Side-chain substitutions in a nanobody against an ASCH domain-containing protein

The starting design is a 116-residue nanobody that lays all three CDRs across the strands and neighbouring loops of its target, an ASCH domain-containing protein. Every structure and effect on binding here is computed by a predictive model, not measured.

Target: MGEIITYKSSPISKYCQMKFGDGDRILISVARSGIKIVKLKWAGLVPSETIFQISTADLFSDNYKFARGRLTERSFALDMLDVFKEIFLKLDSLNEVKEELNLIFVK

Starting nanobody: QVQLQESGGGLVQAGGSLRLSCAASGNIDLIHIMGWYRQAPGKEREFVAGIIGDDGYDADSVKGRFTISRDNAKNTVYLQMNSLKPEDTAVYYCAATDVMGDRKYWGQGTQVTVSS

The predicted pose of the binder on its target:
């Protein structure tokens, strides 16, 4: 099971740090420019690997129609971080996070 | 464009305390990770403490003696340094990480000197 370490929200920026049973940590960052998920190197709290990234422009492309049809940019940022959070809370490892992201976002 | 300004450094006797401040300004809405590093003469810059949200982490070399904290209303991060030792003598640098832009910002540094 994933564990929430930090969750912060503002009108224009939102982030969530999560830890998994394998000891890996991620930071989910959301802003007007898009969504980015990075692996954290625990000592120093340093991003070590980009797990997932999508710009706001790509997210509202034709391949993501259903998300665009429900959401403003601000609403989407809040919804998607919470969506990722709820999905990842049920996962046991960073590898499962990567697999799940590949299922959600098809190129 | 994020600017970081450190303050609070100085000369202190061993066993004493100092509080460092780092005021952040500019496009800070994307700064989700902040921290402190230090560099002694002839050594590499080393991690001291970091903070994401209100959750701080300190390096083993300073564990129990230093505490990182944040005042979000002032966009300021603090490093409370207690029980200072001569080996803590270094230039202390504030750092901020823009995860979305893959950038790390550094302050100019503040000197901390601990005399015996």
């Amino acid at each position: 099971m994933g564990e929430i370490i930090t969750y912060k929200s503002s009108p224009i920026s939102k982030y969530c740090q999560m830890k998994f049973g394998d000891g890996d940590r991620i930071l989910i960052s959301v802003a007007r420019s898009g969504i980015k998920i990075v692996k954290l190197k625990w000592a120093g709290l340093v991003p070590s690997e980009t797990i997932f990234q999508i710009s706001t422009a790509d997210l509202f492309s034709d391949n993501y129609k259903f998300a665009r049809g429900r959401l403003t940019e601000r609403s989407f940022a809040l919804d998607m971080l919470d969506v990722f959070k709820e999905i990842f809370l049920k996962l046991d490892s960073l590898n499962e996070v990567k697999e799940e992201l590949n299922l959600i976002f098809v190129k | 464009q994020v600017q970081l300004q450190e303050s609070g450094g100085g000369l202190v006797q061993a066993g004493g305390s100092l509080r460092l401040s780092c005021a952040a300004s500019g496009n800070i809405d994307l700064i989700h990770i902040m921290g402190w590093y230090r560099q002694a003469p002839g050594k590499e810059r080393e991690f001291v403490a970091g903070i994401i949200g209100d959750d701080g982490y300190d390096a083993d070399s300073v564990k129990g003696r230093f505490t990182i904290s944040r005042d979000n209303a002032k966009n300021t991060v603090y490093l409370q340094m207690n029980s200072l030792k001569p080996e803590d003598t270094a230039v202390y640098y504030c750092a901020a990480t823009d995860v979305m832009g893959d950038r790390k910002y550094w302050g100019q540094g503040t000197q901390v000197t601990v005399s015996s």

Numbering is sequential along each chain, not by an antibody scheme. In CDR1, Asp29 rests on target Ile12 and makes a backbone hydrogen bond to target Ser13. CDR2 covers target Thr6 and Tyr15, with its Asp54 salt-bridged to target Lys8. CDR3 gathers around target Lys36, which pairs with binder Asp102, while framework Phe47 leans on the target loop at Gly44. Each round modifies the template, meaning the best design so far.

1. H32Y+Y57L+M100S. Binder His32 hydrogen-bonds to target Ser13 and Ser29 and touches Tyr15. Binder Tyr57 lies on target Trp42 and Ala43, and binder Met100 on target Ser29 and Gly34 to Lys36. Predicted affinity sinks far below the template's. No reliable pose emerges, though shortening Met100 to serine plausibly costs packing.

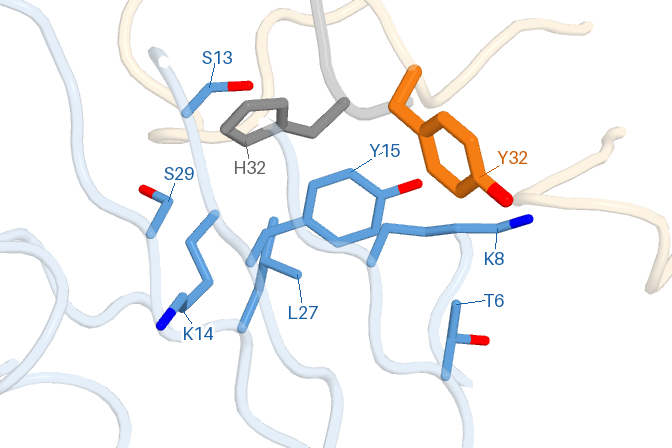
H32Y near target Ser13, Tyr15 and Ser29, with the old side chain gray, the new one orange and target residues blue. The close-ups each come from a single predicted structure, whose polar contacts are dashed; the text follows the consensus of the predictions, so the two can differ.

2. H32Q+I33W+Y57L. Along with His32 and Tyr57, this replaces binder Ile33, which sits against target Leu27, Leu45 and Pro47. Computed binding is much weaker. The model cannot place the nanobody with confidence; tryptophan may be too bulky for that patch, but its effect is not isolated.

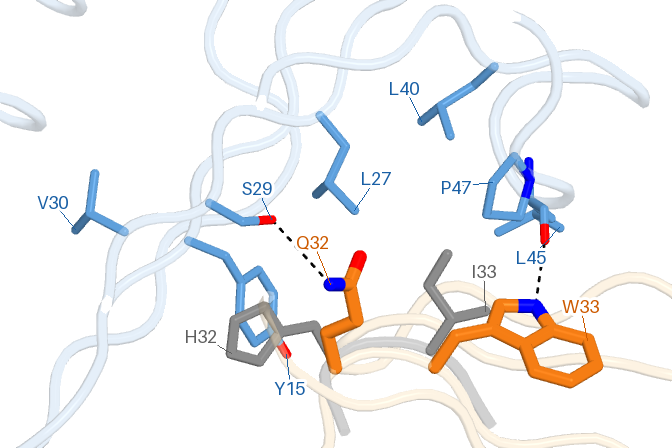
H32Q+I33W with target Tyr15, Leu27, Leu45 and Pro47.

3. H32N+G50R+Y57K. His32 and Tyr57 change again, now with binder Gly50, which only grazes target Leu45. Versus the template, the prediction is far better, and all three substitutions carry forward. Asn32 gives up the histidine's hydrogen bonds and lies against target Tyr15 and Leu27. Arg50 reaches target Leu45 and hydrogen-bonds to the target Lys41 backbone, while Lys57 keeps contact with target Trp42 despite the like charge of target Arg25 nearby. Framework Tyr37 and Phe47 also gain contact with target Leu45, the tyrosine bonding to its backbone, although binder Ile33 and Ile52 lose some packing. A firmer hold on this loop may explain the gain, but the credit belongs to the set.

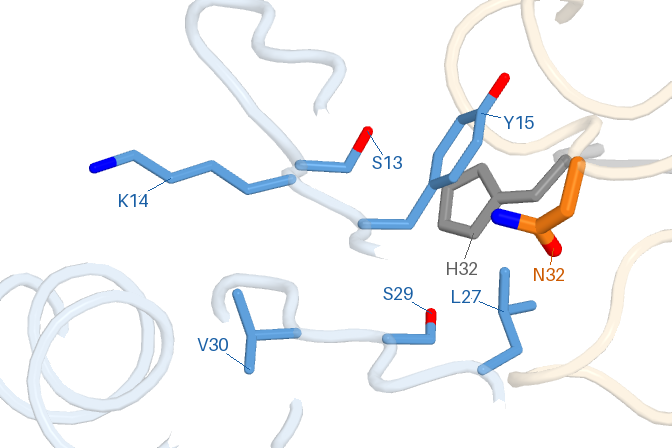
H32N with target Ser13, Tyr15, Leu27 and Ser29.

4. I28T+I52L+V99I. Binder Ile28 has no lasting contact. Ile52 touches target Tyr15, Gln17 and Leu40 and makes a backbone hydrogen bond to target Thr6; Val99 touches target Leu27 and Val38 and makes one to target Lys36. Against the template, this variant likely loses heavily on binding. Leu52 touches only target Gln17 and Leu27, and the bonds to target Thr6 and Lys41 disappear. Ile99 adds packing on target Lys36 and Pro47, apparently too little to offset a looser CDR2.

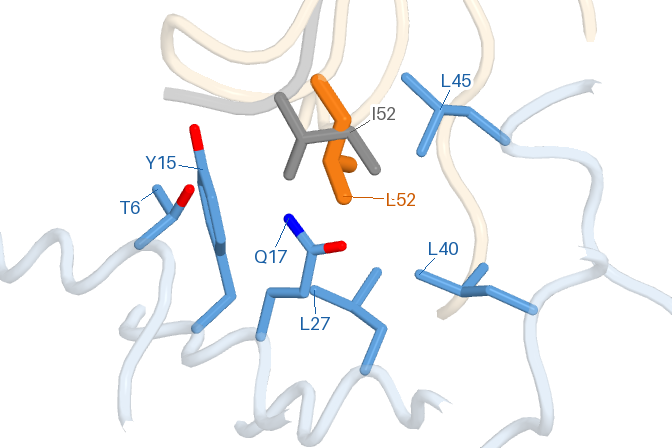
I52L with target Thr6, Tyr15, Gln17 and Leu27.

5. N32Y+K57H+T97H. In the template, Asn32 lies on target Tyr15 and Leu27, Lys57 lies on target Trp42, and Thr97 hydrogen-bonds to the target Leu45 backbone. The substitutions are predicted to make the nanobody bind much worse. There is no dependable pose to show why.

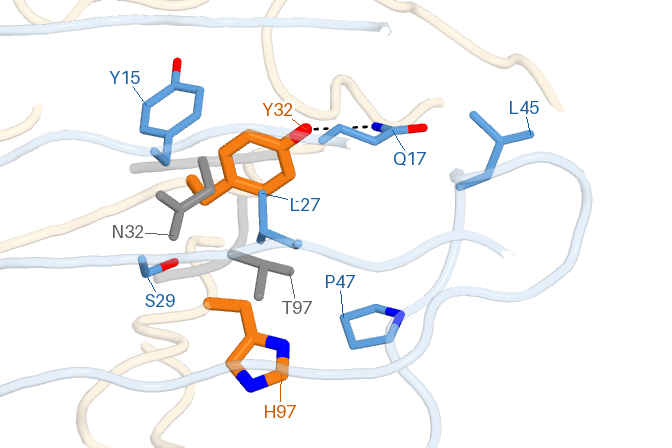
N32Y+T97H with target Tyr15, Leu27, Leu45 and Pro47.

6. N32Y+T97H+G101N. The same replacements of Asn32 and Thr97 come with one at binder Gly101, which has no stable target contact. Affinity is expected to stay about level, so the template stands. Tyr32 rests on target Tyr15 and hydrogen-bonds to target Ser29, while His97 trades the threonine's hydrogen bond for packing along target Leu45, Val46 and Pro47. Both rings can therefore be accommodated. The contrast with round 5 could come from keeping Lys57, adding Asn101, or both.

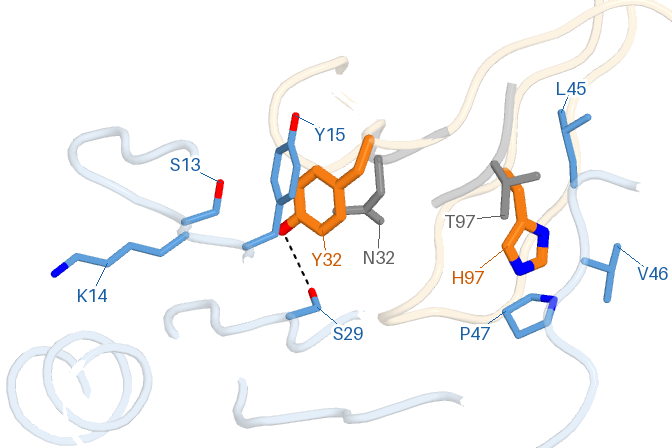
N32Y+T97H with target Tyr15, Ser29 and Leu45 to Pro47.

7. N32Y+I52L+T97H. That pair now accompanies a substitution at binder Ile52, the backbone partner of target Thr6. The calculation gives far weaker binding. The nanobody shifts: Leu52 touches target Tyr15, Gln17 and Leu27 but lacks the Thr6 bond, Tyr32 meets only target Tyr15, and His97 only target Pro47. Binder Asp29 also releases target Ile12 and Ser13, suggesting that the combination unseats both CDR1 and CDR2.

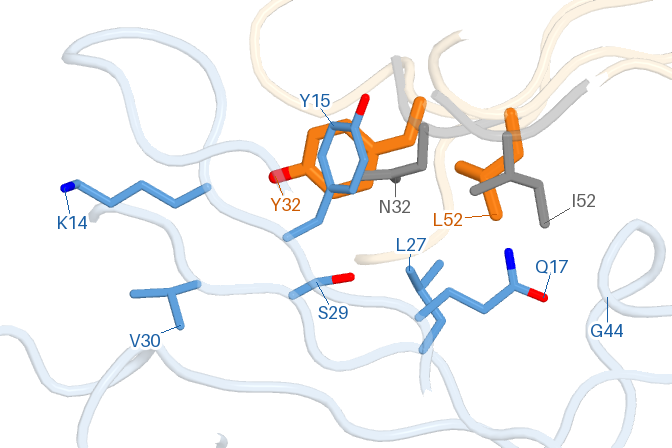
I52L+N32Y with target Tyr15, Gln17, Leu27 and Ser29.

8. N32Y+D55T+T97H. The third site this time is binder Asp55, which touches target Ile5, hydrogen-bonds to Gln17 and salt-bridges to Arg25. Relative to the template, the prediction is far worse, and the pose is uncertain. Threonine cannot supply the negative charge, which may matter with binder Lys57 also close to target Arg25.

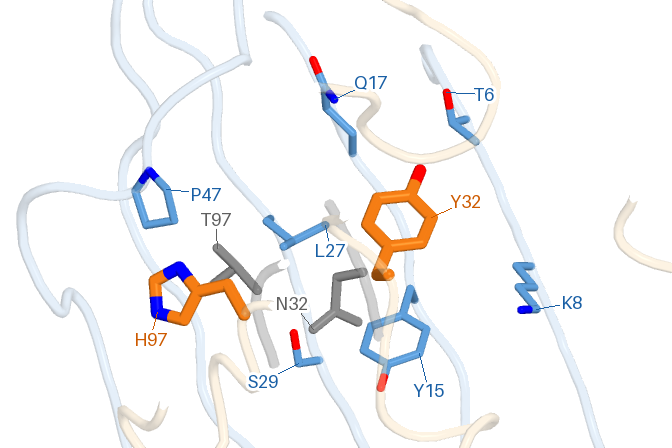
N32Y+T97H with target Tyr15, Gln17, Ser29 and Pro47.

9. N32Y+I52L+D55T. Binder Asn32 and Ile52 share target Tyr15, and binder Asp55 pairs with target Arg25. The variant likely loses to the template on binding by a wide margin. No convincing pose is found, perhaps because packing and charge pairing are disturbed together.

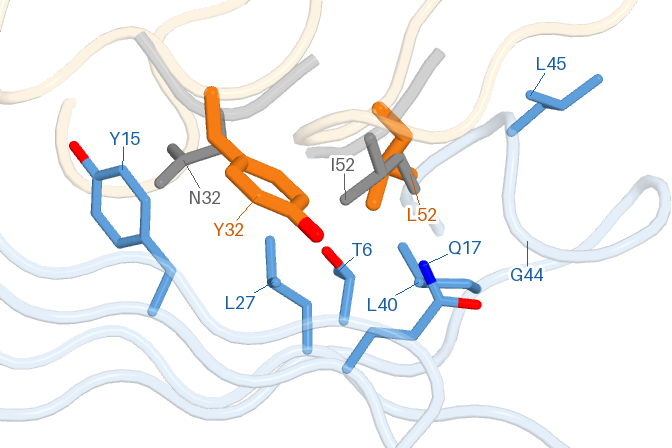
I52L+N32Y with target Thr6, Tyr15, Gln17 and Leu40.

10. I28T+N32Y+V99I. Binder Ile28 has no steady partner, whereas Asn32 and Val99 both touch target Leu27. In the model, these changes make the nanobody bind far worse. Enlarging both neighbours of that leucine could crowd it, but without a trustworthy pose this is a guess.

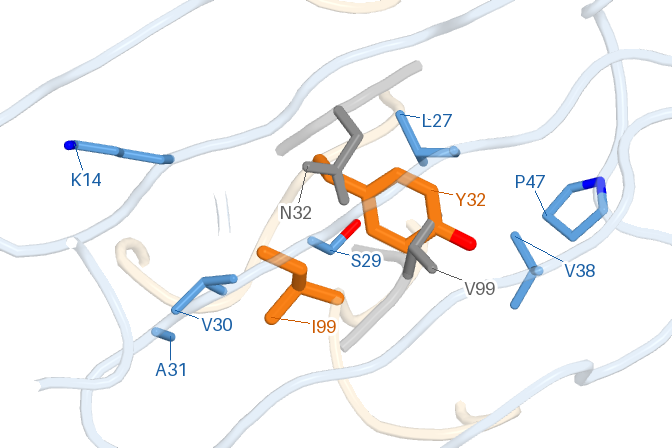
V99I+N32Y with target Leu27, Ser29, Val38 and Pro47.

11. I52L+T97H+V99I. The outgoing residues hydrogen-bond to target Thr6, Leu45 and Lys36 respectively, each through a bond involving backbone. Predicted affinity falls far below the template's. The placement is unreliable, so contacts offer no explanation, and two of the three substitutions look conservative on paper.

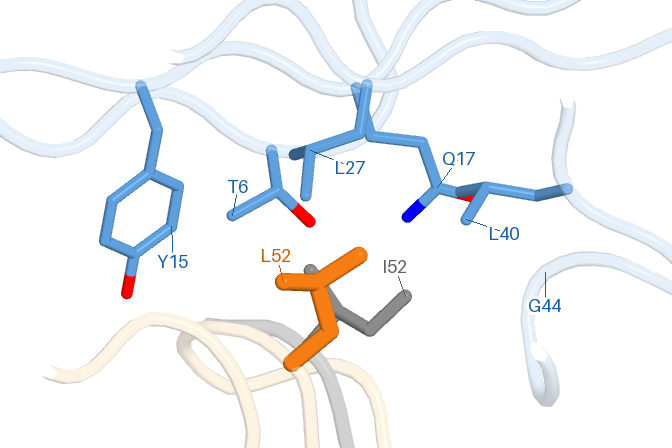
I52L with target Thr6, Tyr15, Gln17 and Leu40.

12. R50G+K57Y+M100R. Binder Arg50 and Lys57, which hold the target loop at Lys41, Trp42 and Leu45, revert to their starting identities. Binder Met100 lies across target Ser29, Val30 and Gly34 to Lys36. Computed binding is much weaker, with no settled pose. Glycine presumably gives up the hold on the loop, and Arg100 would bring positive charge toward target Lys36.

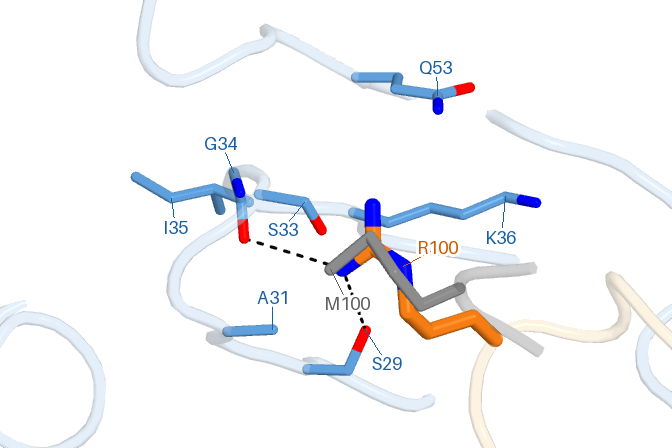
M100R with target Ser29, Gly34, Ile35 and Lys36.

13. N32H+R50G+D58Y. Binder Asn32, on target Tyr15 and Leu27, reverts along with the loop-binding Arg50. Binder Asp58 only brushes target Trp42. Compared with the template, the prediction is worse. His32 touches just target Tyr15, Gly50 scarcely reaches target Leu45, and Tyr58 finds no lasting partner. Losing the arginine's packing and hydrogen bond is a plausible cause, though not an isolated one.

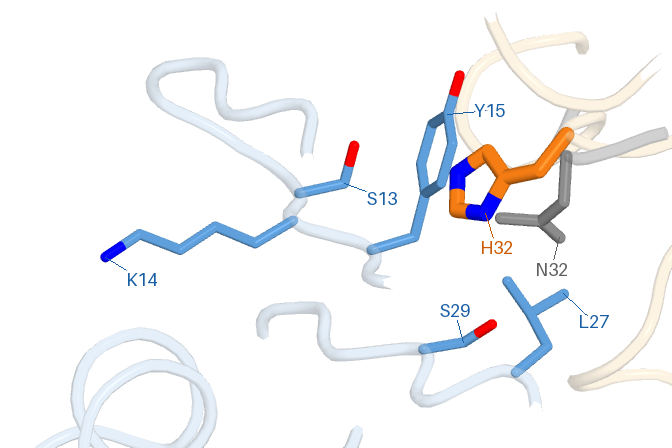
N32H with target Ser13, Tyr15, Leu27 and Ser29.

14. I33T+G53L+V99N. Binder Ile33 touches target Leu45, Gly53 makes a backbone hydrogen bond to target Tyr15, and Val99 covers target Leu27 and Val38. Against the template, a large loss of binding is expected. The pose is unresolved, but polar side chains should suit those greasy surfaces poorly, and leucine may not fit where glycine does.

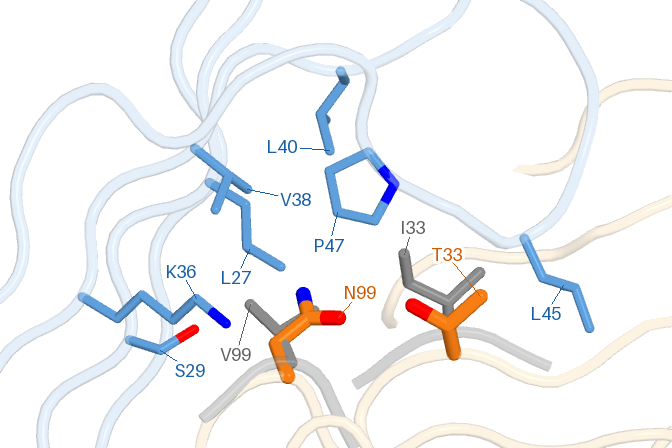
V99N+I33T with target Leu27, Val38, Leu45 and Pro47.

15. M34Y+V99S+K104F. Val99 changes again, with binder Met34, which skims target Leu45, and binder Lys104, which rests on target Val46. This set is predicted to make the nanobody bind much worse, and it yields no reliable pose. As in round 14, a polar residue at position 99 may forfeit hydrophobic packing, though either new ring could also contribute.

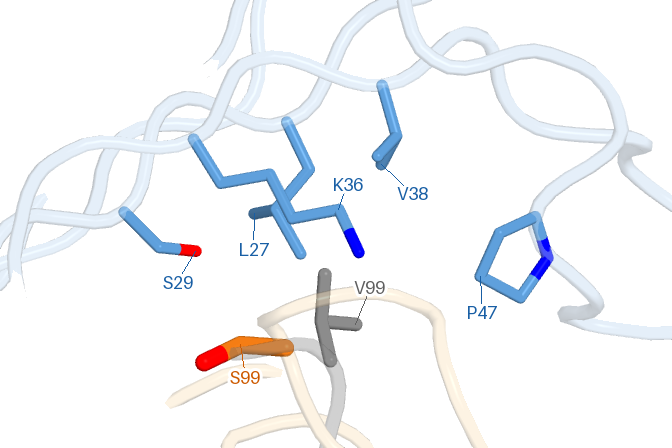
V99S with target Leu27, Lys36 and Val38.

16. N32Y+I52L+K57Y. Binder Asn32 and Ile52 both touch target Tyr15, and binder Lys57 lies along target Trp42. Modelled affinity drops far below the template's. With no credible pose, the effect of restoring Tyr57 cannot be separated from the changes around target Tyr15.

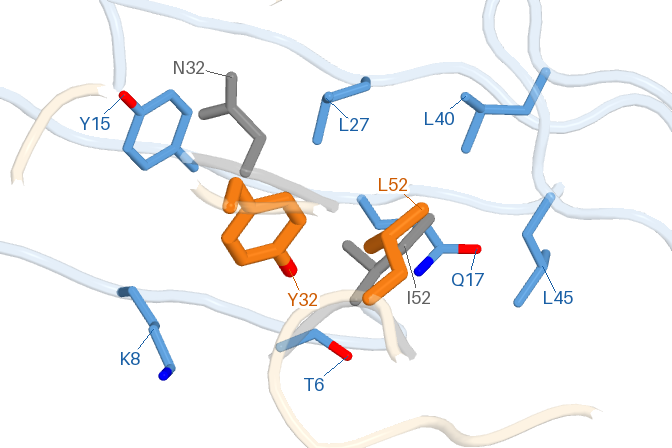
I52L+N32Y with target Thr6, Tyr15, Gln17 and Leu27.

17. I52L+G101N+K104L. Binder Ile52 bonds to target Thr6 and touches Tyr15, Gln17 and Leu40. Binder Gly101 has no steady contact, and Lys104 rests on target Val46. Computed binding is tighter, and this variant becomes the template. Leu52 keeps all of the isoleucine's contacts and adds packing on target Thr6 and Leu27, while binder Val99 gains target Pro47. Asn101 has no lasting partner, and Leu104 only grazes target Leu45 and Val46. Binder Arg50 loses its bond to target Lys41 and sits near target Arg25. Fuller packing at position 52 may help, but every other variant with I52L fares far worse, so any benefit seems to depend on its companions, possibly through the shape of CDR3.

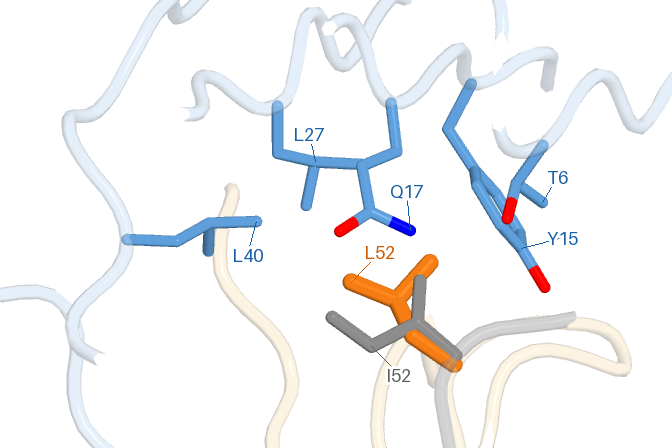
I52L with target Thr6, Tyr15, Gln17, Leu27 and Leu40.

The best design overall is that of round 17, carrying H32N+G50R+I52L+Y57K+G101N+K104L. It is predicted to bind far better than the start, with a confidently modelled interface.

Final nanobody: QVQLQESGGGLVQAGGSLRLSCAASGNIDLINIMGWYRQAPGKEREFVARILGDDGKDADSVKGRFTISRDNAKNTVYLQMNSLKPEDTAVYYCAATDVMNDRLYWGQGTQVTVSS

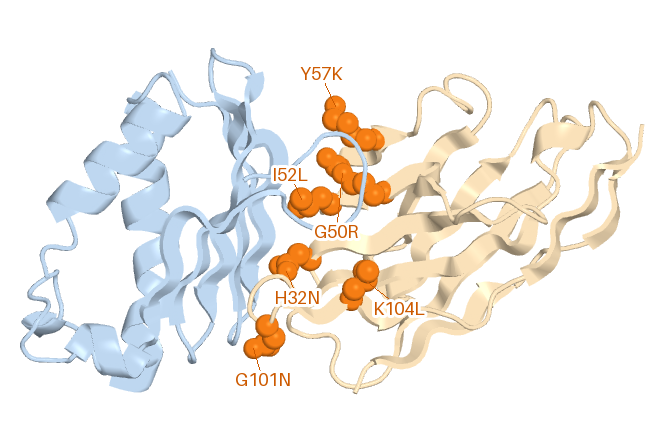
The whole final complex, with the target pale blue, the binder pale orange and side chains that differ from the start as orange spheres.

The predictions favor a binder that covers the target's strands while holding the loop around target Leu45. On the strands, that means an aliphatic residue at binder position 52 that preserves the backbone bond to target Thr6, with Asn32 beside target Tyr15 and Leu27. It also means nonpolar Val99 on target Leu27 and Val38, and flexible, uncharged Met100 next to it. On the loop, binder Ile33, Tyr37, Phe47, Arg50 and Thr97 surround target Leu45 with packing and hydrogen bonds to its backbone, while Lys57 lies on target Trp42. Binder Asp54, Asp55 and Asp102 supply acidic partners for target Lys8, Arg25 and Lys36, and binder Asp29 anchors CDR1.

The predictions disfavor sets that put polar residues at binder position 99, serine or arginine at 100, threonine at 55 or glycine back at 50, and those that replace Ile33 or Gly53. Tyr32 and His97 at best break even. Because all of these changes come in groups, the preferences apply most safely to combinations: Asn32 with Arg50 and Lys57, and Leu52 with Asn101 and Leu104.